The target is an MmcQ/YjbR family DNA-binding protein from Lysobacter.

Target sequence: MSEHASVPREILARLNAICLGLPEVHEESAWTGVRWMIGKKNFAHAVMIDRGWPPAYAQAAGRDGPLPVLTFRLPLARVAAPKFARAPFFKPPWFADIVGVAIDAHSDWDELADLIVESYCVLAPKKLVALLDRPRA

Starting minibinder sequence: EEDEEDEEEQDLQELAGLGSPRDMLAWAAEKIRRIIRENAHDPEKVRRKIRRTLRLLRRAIIKYLLSQ

The predicted pose of the binder on its target:
Amino acid sequence: MSEHASVPREILARLNAICLGLPEVHEESAWTGVRWMIGKKNFAHAVMIDRGWPPAYAQAAGRDGPLPVLTFRLPLARVAAPKFARAPFFKPPWFADIVGVAIDAHSDWDELADLIVESYCVLAPKKLVALLDRPRA
Amino acid sequence: EEDEEDEEEQDLQELAGLGSPRDMLAWAAEKIRRIIRENAHDPEKVRRKIRRTLRLLRRAIIKYLLSQ
């Protein structure tokens, strides 16, 4: 029914590996793409921009696609950092703490994983975030 | 309540990404069908969630119209 391309299966598999490795996360289909949830909170959302759809994502990214993108949340001080004002990042206008990133062959998946975990920590209950604590030498 | 605030935020995100009244209306129709299906035994909850969905839809459409 939809004529718009979906997020590539390989990208979804990598995002699933990162997101579903976090405590109490589940995946669900969104109206646009796929999102990862902790309870009712969406900490990561993958969208395929294709032929300018969805329009607000295409406008925010400045591109009509085909382009897979990921949105996530960050503390406001982090959102203000200059790196998130430049490619491959973009700023969706609908939340103050939301950031988007274009995904392509040059993507730094270690960095993306760190950003996804940071988004999880913004939204998840403190007890679950504590499970992610690592010993400091 | 907190669950309803979280749900409202997700609904706002989905609506904001759509960028057209046609897509917003389609989203709202499916959301309403889901509300009825998932809350069939609680008419007050169905009514509350539908009212909220329609409020969010109206807001998204007005925002779209003002941005033209």

All structures and binding outcomes described here were predicted by computation, and none was measured in an experiment.

## Variant 1: Q10E+E14D

Q10E+E14D altered two residues in the binder's first helix. Q10 had hydrogen bonded to target N42, while E14 had formed a salt bridge with target R35 and a hydrogen bond to the backbone of target W31.

The variant ranked lower than the starting design, which remained the current lead. Both new residues paired with target R35, but their predecessors' bonds to N42 and W31 were gone, and E10 lay near the target's similarly charged E28. Lost hydrogen bonds and repulsion may both have contributed, though the two substitutions were not tested separately.

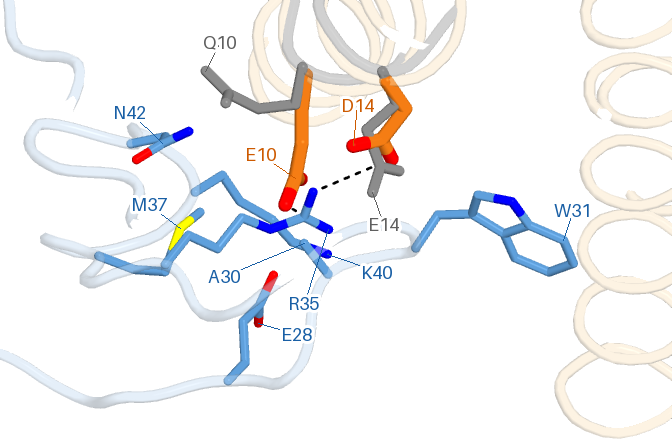
Q10E+E14D near target E28, W31, R35 and N42, with old side chains in gray, new ones in orange and target residues in blue. Only one of the repeated predictions is pictured each time, with dashes for its possible hydrogen bonds; the description keeps to bonds found in a majority of the models.

## Variant 2: Q13Y

Q13Y put an aromatic ring on the first helix, where glutamine had hydrogen bonded to target N42 and rested against F95.

The ranking was essentially unchanged, and the substitution was not kept. Y13 contacted target H45, F95 and I98 and hydrogen bonded to T71. These gains were perhaps offset by losing the N42 bond and a backbone hydrogen bond between binder G17 and target A56.

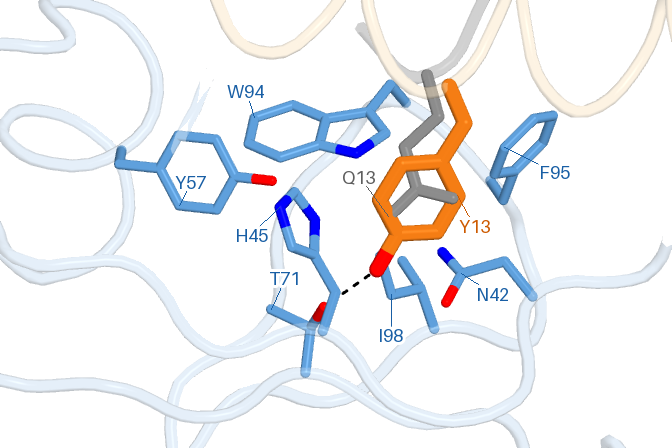
Q13Y among target N42, H45, T71, F95 and I98.

## Variant 3: L18R

Binder L18, late in the first helix, had lain against target W31. L18R exchanged it for a long, positively charged side chain.

This variant ranked far lower, and no reliable bound arrangement was predicted. There were therefore no new contacts to interpret, but a plausible cost was removing water from a charged group at a site suited to a hydrophobic one.

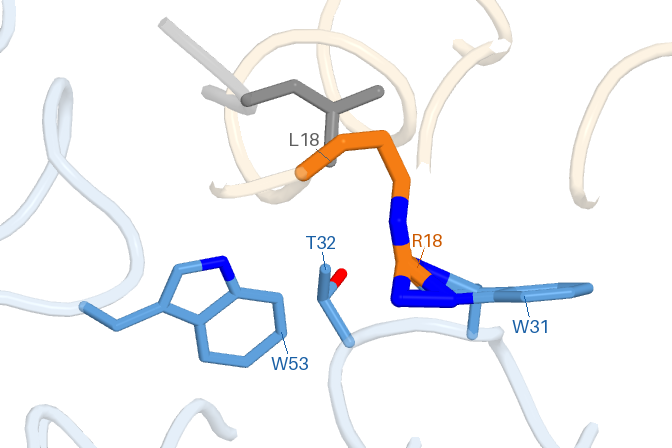
L18R beside target W31, T32 and W53.

## Variant 4: A26W+W27I

In the binder's second helix, A26 and W27 had both touched target W31. A26W+W27I effectively moved the tryptophan back one position.

The pair ranked lower than the current lead. The binder shifted, with W26 meeting target M1 and I27 meeting W31, T32 and W53. Binder E7 and D11 gained contacts, but D6 parted from target K41, and E9 from R73 and F95. The shift may have cost more than it returned, a reminder that substitutions can disturb distant parts of an interface.

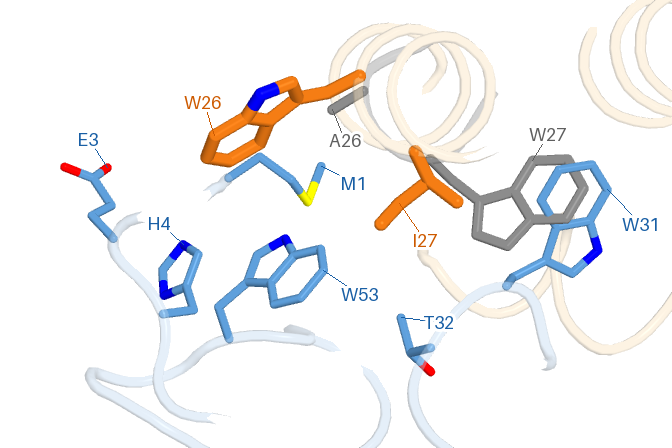
A26W+W27I near target M1, W31, T32 and W53, with the old binder overlaid on the new pose.

## Variant 5: Q13K+L18F

Q13K+L18F changed two sites on the first helix. Q13 had engaged target N42 and F95, and L18 had leaned on target W31.

The result ranked far lower, and the binder could not be placed on the target with confidence. Lysine may have been unwelcome near the target's arginines, or phenylalanine may have fitted poorly beside W31. Neither substitution could be blamed individually.

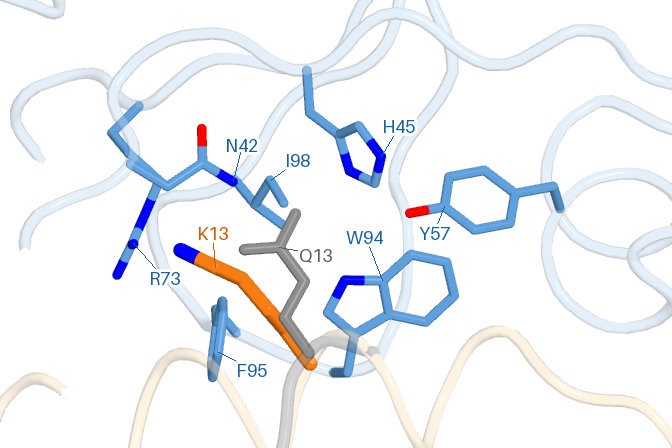
Q13K near target N42, R73 and F95, with the variant overlaid on the earlier design's pose.

## Variant 6: E9H

E9H replaced a first-helix glutamate that had formed a salt bridge with target R73 and touched F95.

It ranked far below the current lead, leaving the binding geometry uncertain. Histidine is mostly uncharged at neutral pH and cannot replace a carboxylate as arginine's partner, so the result suggested that this salt bridge helped anchor the helix.

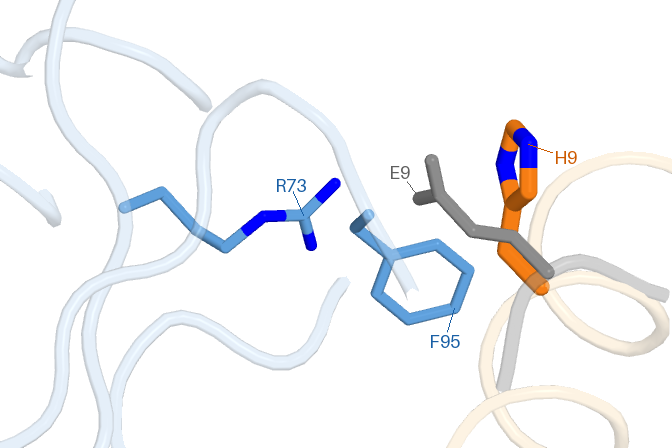
E9H beside target R73 and F95.

## Variant 7: S20Q+K63R

S20Q+K63R changed the loop after the binder's first helix and a site in its third helix. Neither original residue had made consistent contact with the target.

The variant ranked higher and became the current lead, carrying both substitutions forward. Q20 reached target P55, whereas R63 still had no regular partner. Glutamine's extra length offered a likely explanation, but a contribution from arginine could not be excluded.

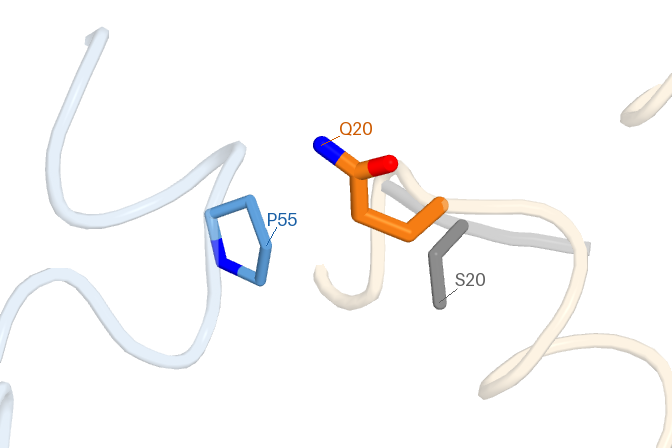
S20Q next to target P55.

## Variant 8: Q10N+Q13D

Q10N+Q13D shortened two side chains on the first helix. In the current lead, Q10 had touched target M37 and hydrogen bonded to R35 and the K40 backbone. Q13 had hydrogen bonded to target H45 and lain against F95.

Together they ranked higher, and both joined the current lead. N10 kept the bond to target K40 and made a backbone hydrogen bond with R35. D13 stayed against target F95 while forming a salt bridge with R35 and a hydrogen bond to W94. A short acid seemed well matched to the arginine's charge and the tryptophan's ring NH, although the gain belonged to the pair.

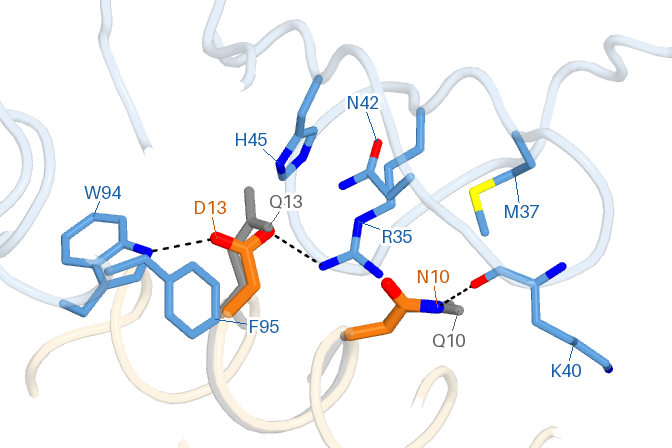
Q10N+Q13D among target R35, K40, W94 and F95.

## Variant 9: D3E

Near the binder's amino terminus, D3 had rested against target K40. D3E lengthened it by one methylene group.

The variant ranked about level with the current lead, so D3 stayed. E3 touched the same lysine, and with charge and partner preserved there was probably little to distinguish them.

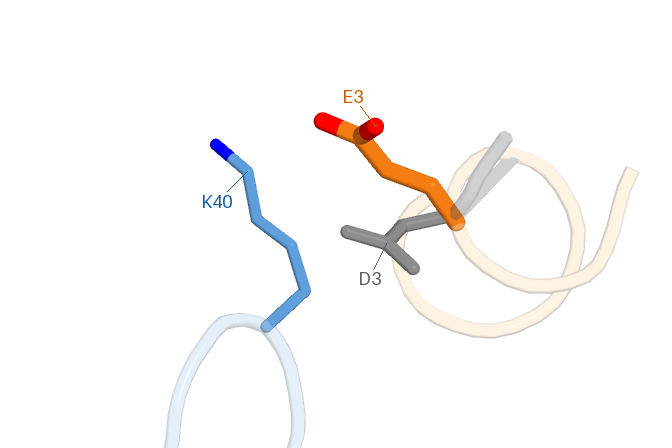
D3E next to target K40.

## Variant 10: D13Y

D13Y replaced the binder aspartate that had paired with target R35, hydrogen bonded to W94 and touched F95.

The substitution ranked lower. Y13 again met target H45, F95 and I98 and bonded to T71, but lacked aspartate's links to R35 and W94. Tyrosine had earlier tied with glutamine; here it apparently displaced more valuable interactions. A residue's worth depends on what it replaces.

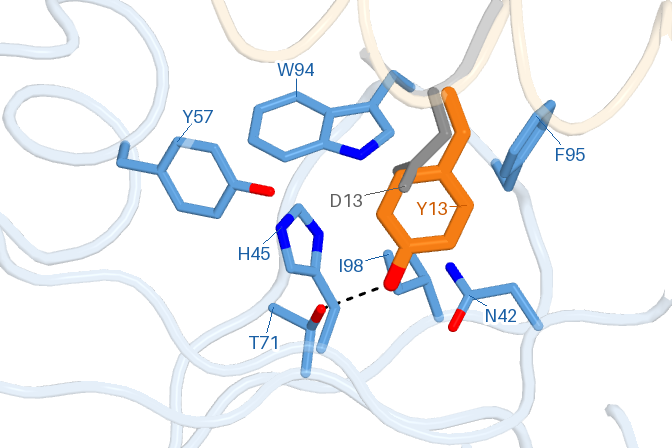
D13Y among target H45, T71, W94, F95 and I98.

## Variant 11: L12Y

Binder L12, on the first helix, had sat against target F95. L12Y made this side chain aromatic.

This variant ranked higher and took over as the current lead. Y12 still contacted F95, and in the third helix, binder R63 now lay against target W94 and hydrogen bonded to the P93 backbone. The benefit could have come from contact between two aromatic rings, from engaging the third helix, or from both.

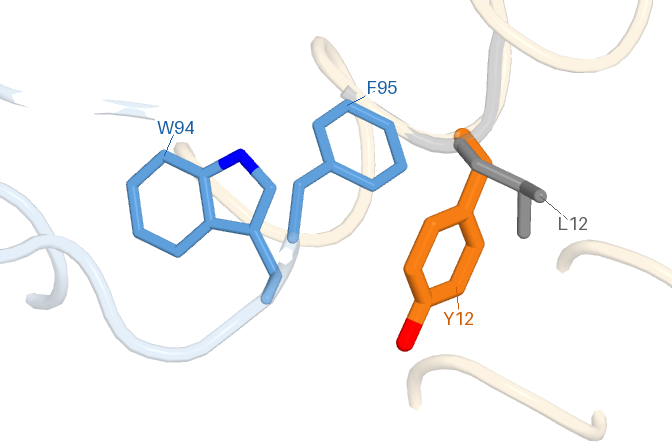
L12Y beside target W94 and F95.

## Variant 12: G17R

G17R introduced a large side chain late in the first helix, where glycine had only grazed target P54, A56, Y57 and W94.

It ranked far lower, with no dependable model of the complex. Glycine's light contacts probably reflected a close approach of the binder's backbone to the target, leaving too little room for arginine.

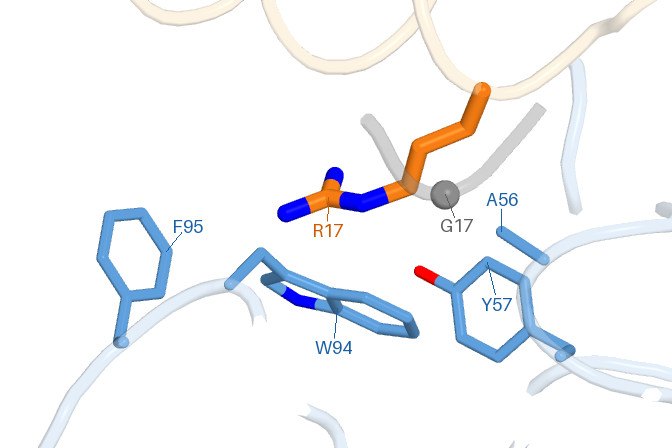
G17R near target A56, Y57, W94 and F95.

## Variant 13: Q20L

Q20L placed a hydrophobic residue in the binder's loop, where glutamine had contacted target P55.

Leucine ranked lower, and Q20 was retained. L20 also touched P55, so the contacts did not explain the difference. A polar side chain may simply have suited this loop better.

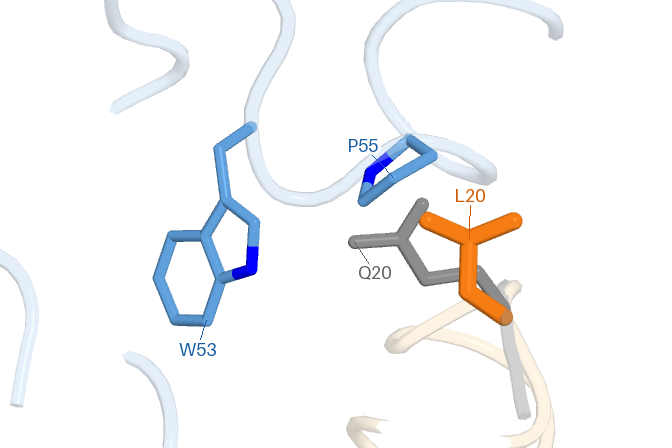
Q20L beside target W53 and P55.

## Variant 14: Q20D+D23P

Q20D+D23P altered the loop and an early position in the second helix. Q20 had touched target P55, while D23 had rested on target W53 and hydrogen bonded to it.

The ranking hardly moved, and neither substitution was adopted. D20 only brushed target P55, as P23 did W31, and binder L18 switched from target W31 to T32. Proline is often tolerated near the start of a helix, but why the reduced contacts cost so little was unclear.

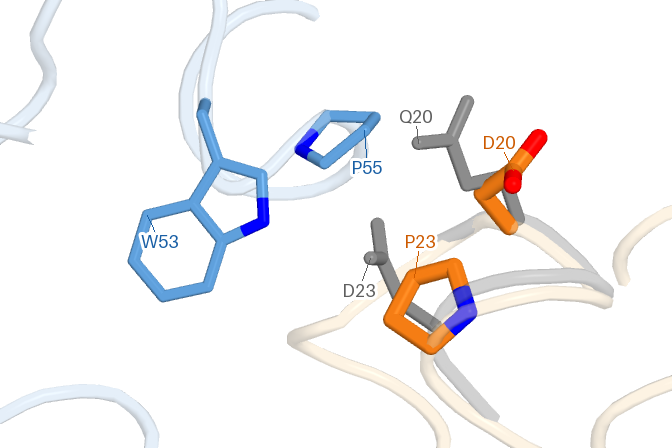
Q20D+D23P near target W53 and P55.

## Variant 15: D13E

D13E preserved the negative charge while extending the side chain. In the current lead, D13 had hydrogen bonded to target W94 and contacted F95.

The longer acid ranked lower. E13 remained against F95 but bonded to target N42 instead of W94. Elsewhere, binder E7 reached target K40, and binder G17 formed a backbone hydrogen bond with A56. Those additions did not compensate, suggesting that the exact placement of the carboxylate mattered.

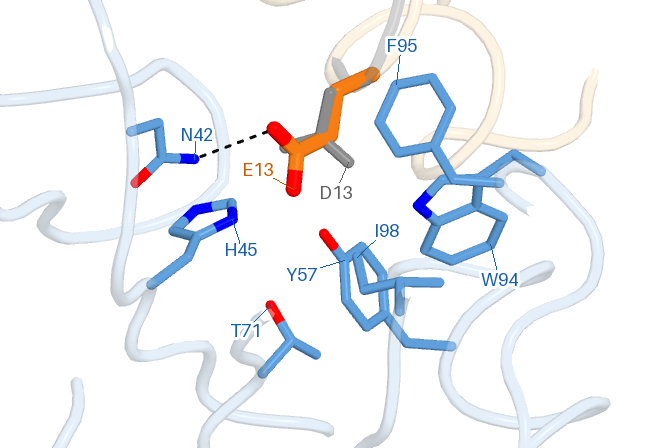
D13E among target N42, H45, W94 and F95.

## Variant 16: W27K+R63K

W27K+R63K put lysines in the second and third helices. W27 had lain against target W31, while R63 had contacted target W94 and bonded to the P93 backbone.

The variant ranked far lower than the current lead. K27 still touched target W31, but binder E30 no longer did. K63 kept the backbone bond and rested on target P93 rather than W94. Slender lysines probably covered the target's tryptophans less well than the flat groups they replaced, though each substitution's share was unknown.

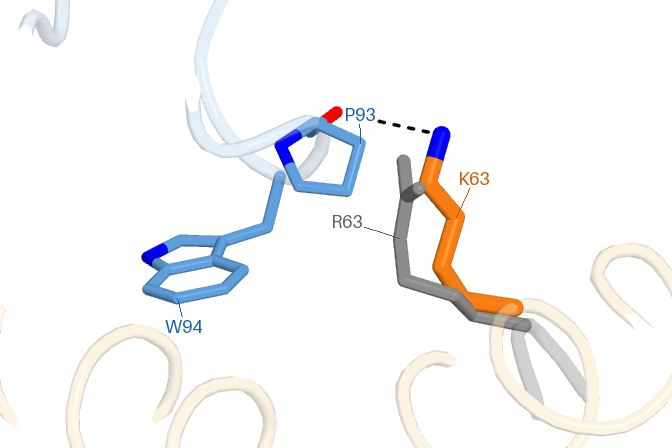
R63K beside target P93 and W94.

## The best design

Variant 11 was the best overall. It carried Q10N+L12Y+Q13D+S20Q+K63R, ranked far higher than the starting design and had a confidently predicted interface.

Final sequence: EEDEEDEEENDYDELAGLGQPRDMLAWAAEKIRRIIRENAHDPEKVRRKIRRTLRLLRRAIIRYLLSQ

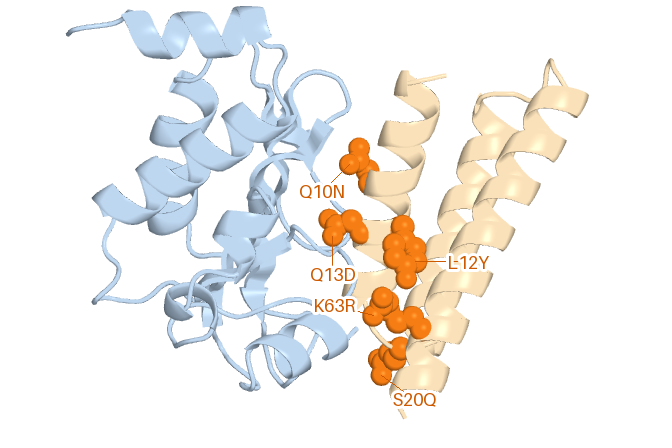
The whole final complex, with the target in pale blue, the binder in pale orange and side chains that differ from the start as orange spheres.

## What this target wants from a binder

The predictions favored an acidic first helix facing the target's basic residues. Binder D6, E7 and E9 paired with target K41, K40 and R73 respectively, and N10 offered a neutral amide to the K40 backbone. Around target W94 and F95, the preferred design had an aromatic residue at binder position 12, a short acid at 13, small residues at 16 and 17, and arginine at 63.

Target W31 and W53 formed another aromatic patch, covered by the binder's hydrophobic L18 and W27 together with E14, D23 and E30. Beside target P55, glutamine at binder position 20 was favored over leucine, although positions 20 and 23 tolerated a joint change.

The predictions argued most directly against histidine at binder position 9, arginine at 17 or 18, and exchanging D13 for glutamate or tyrosine. Both variants that removed W27 also ranked lower, but each carried a second substitution, making the case for keeping it less direct.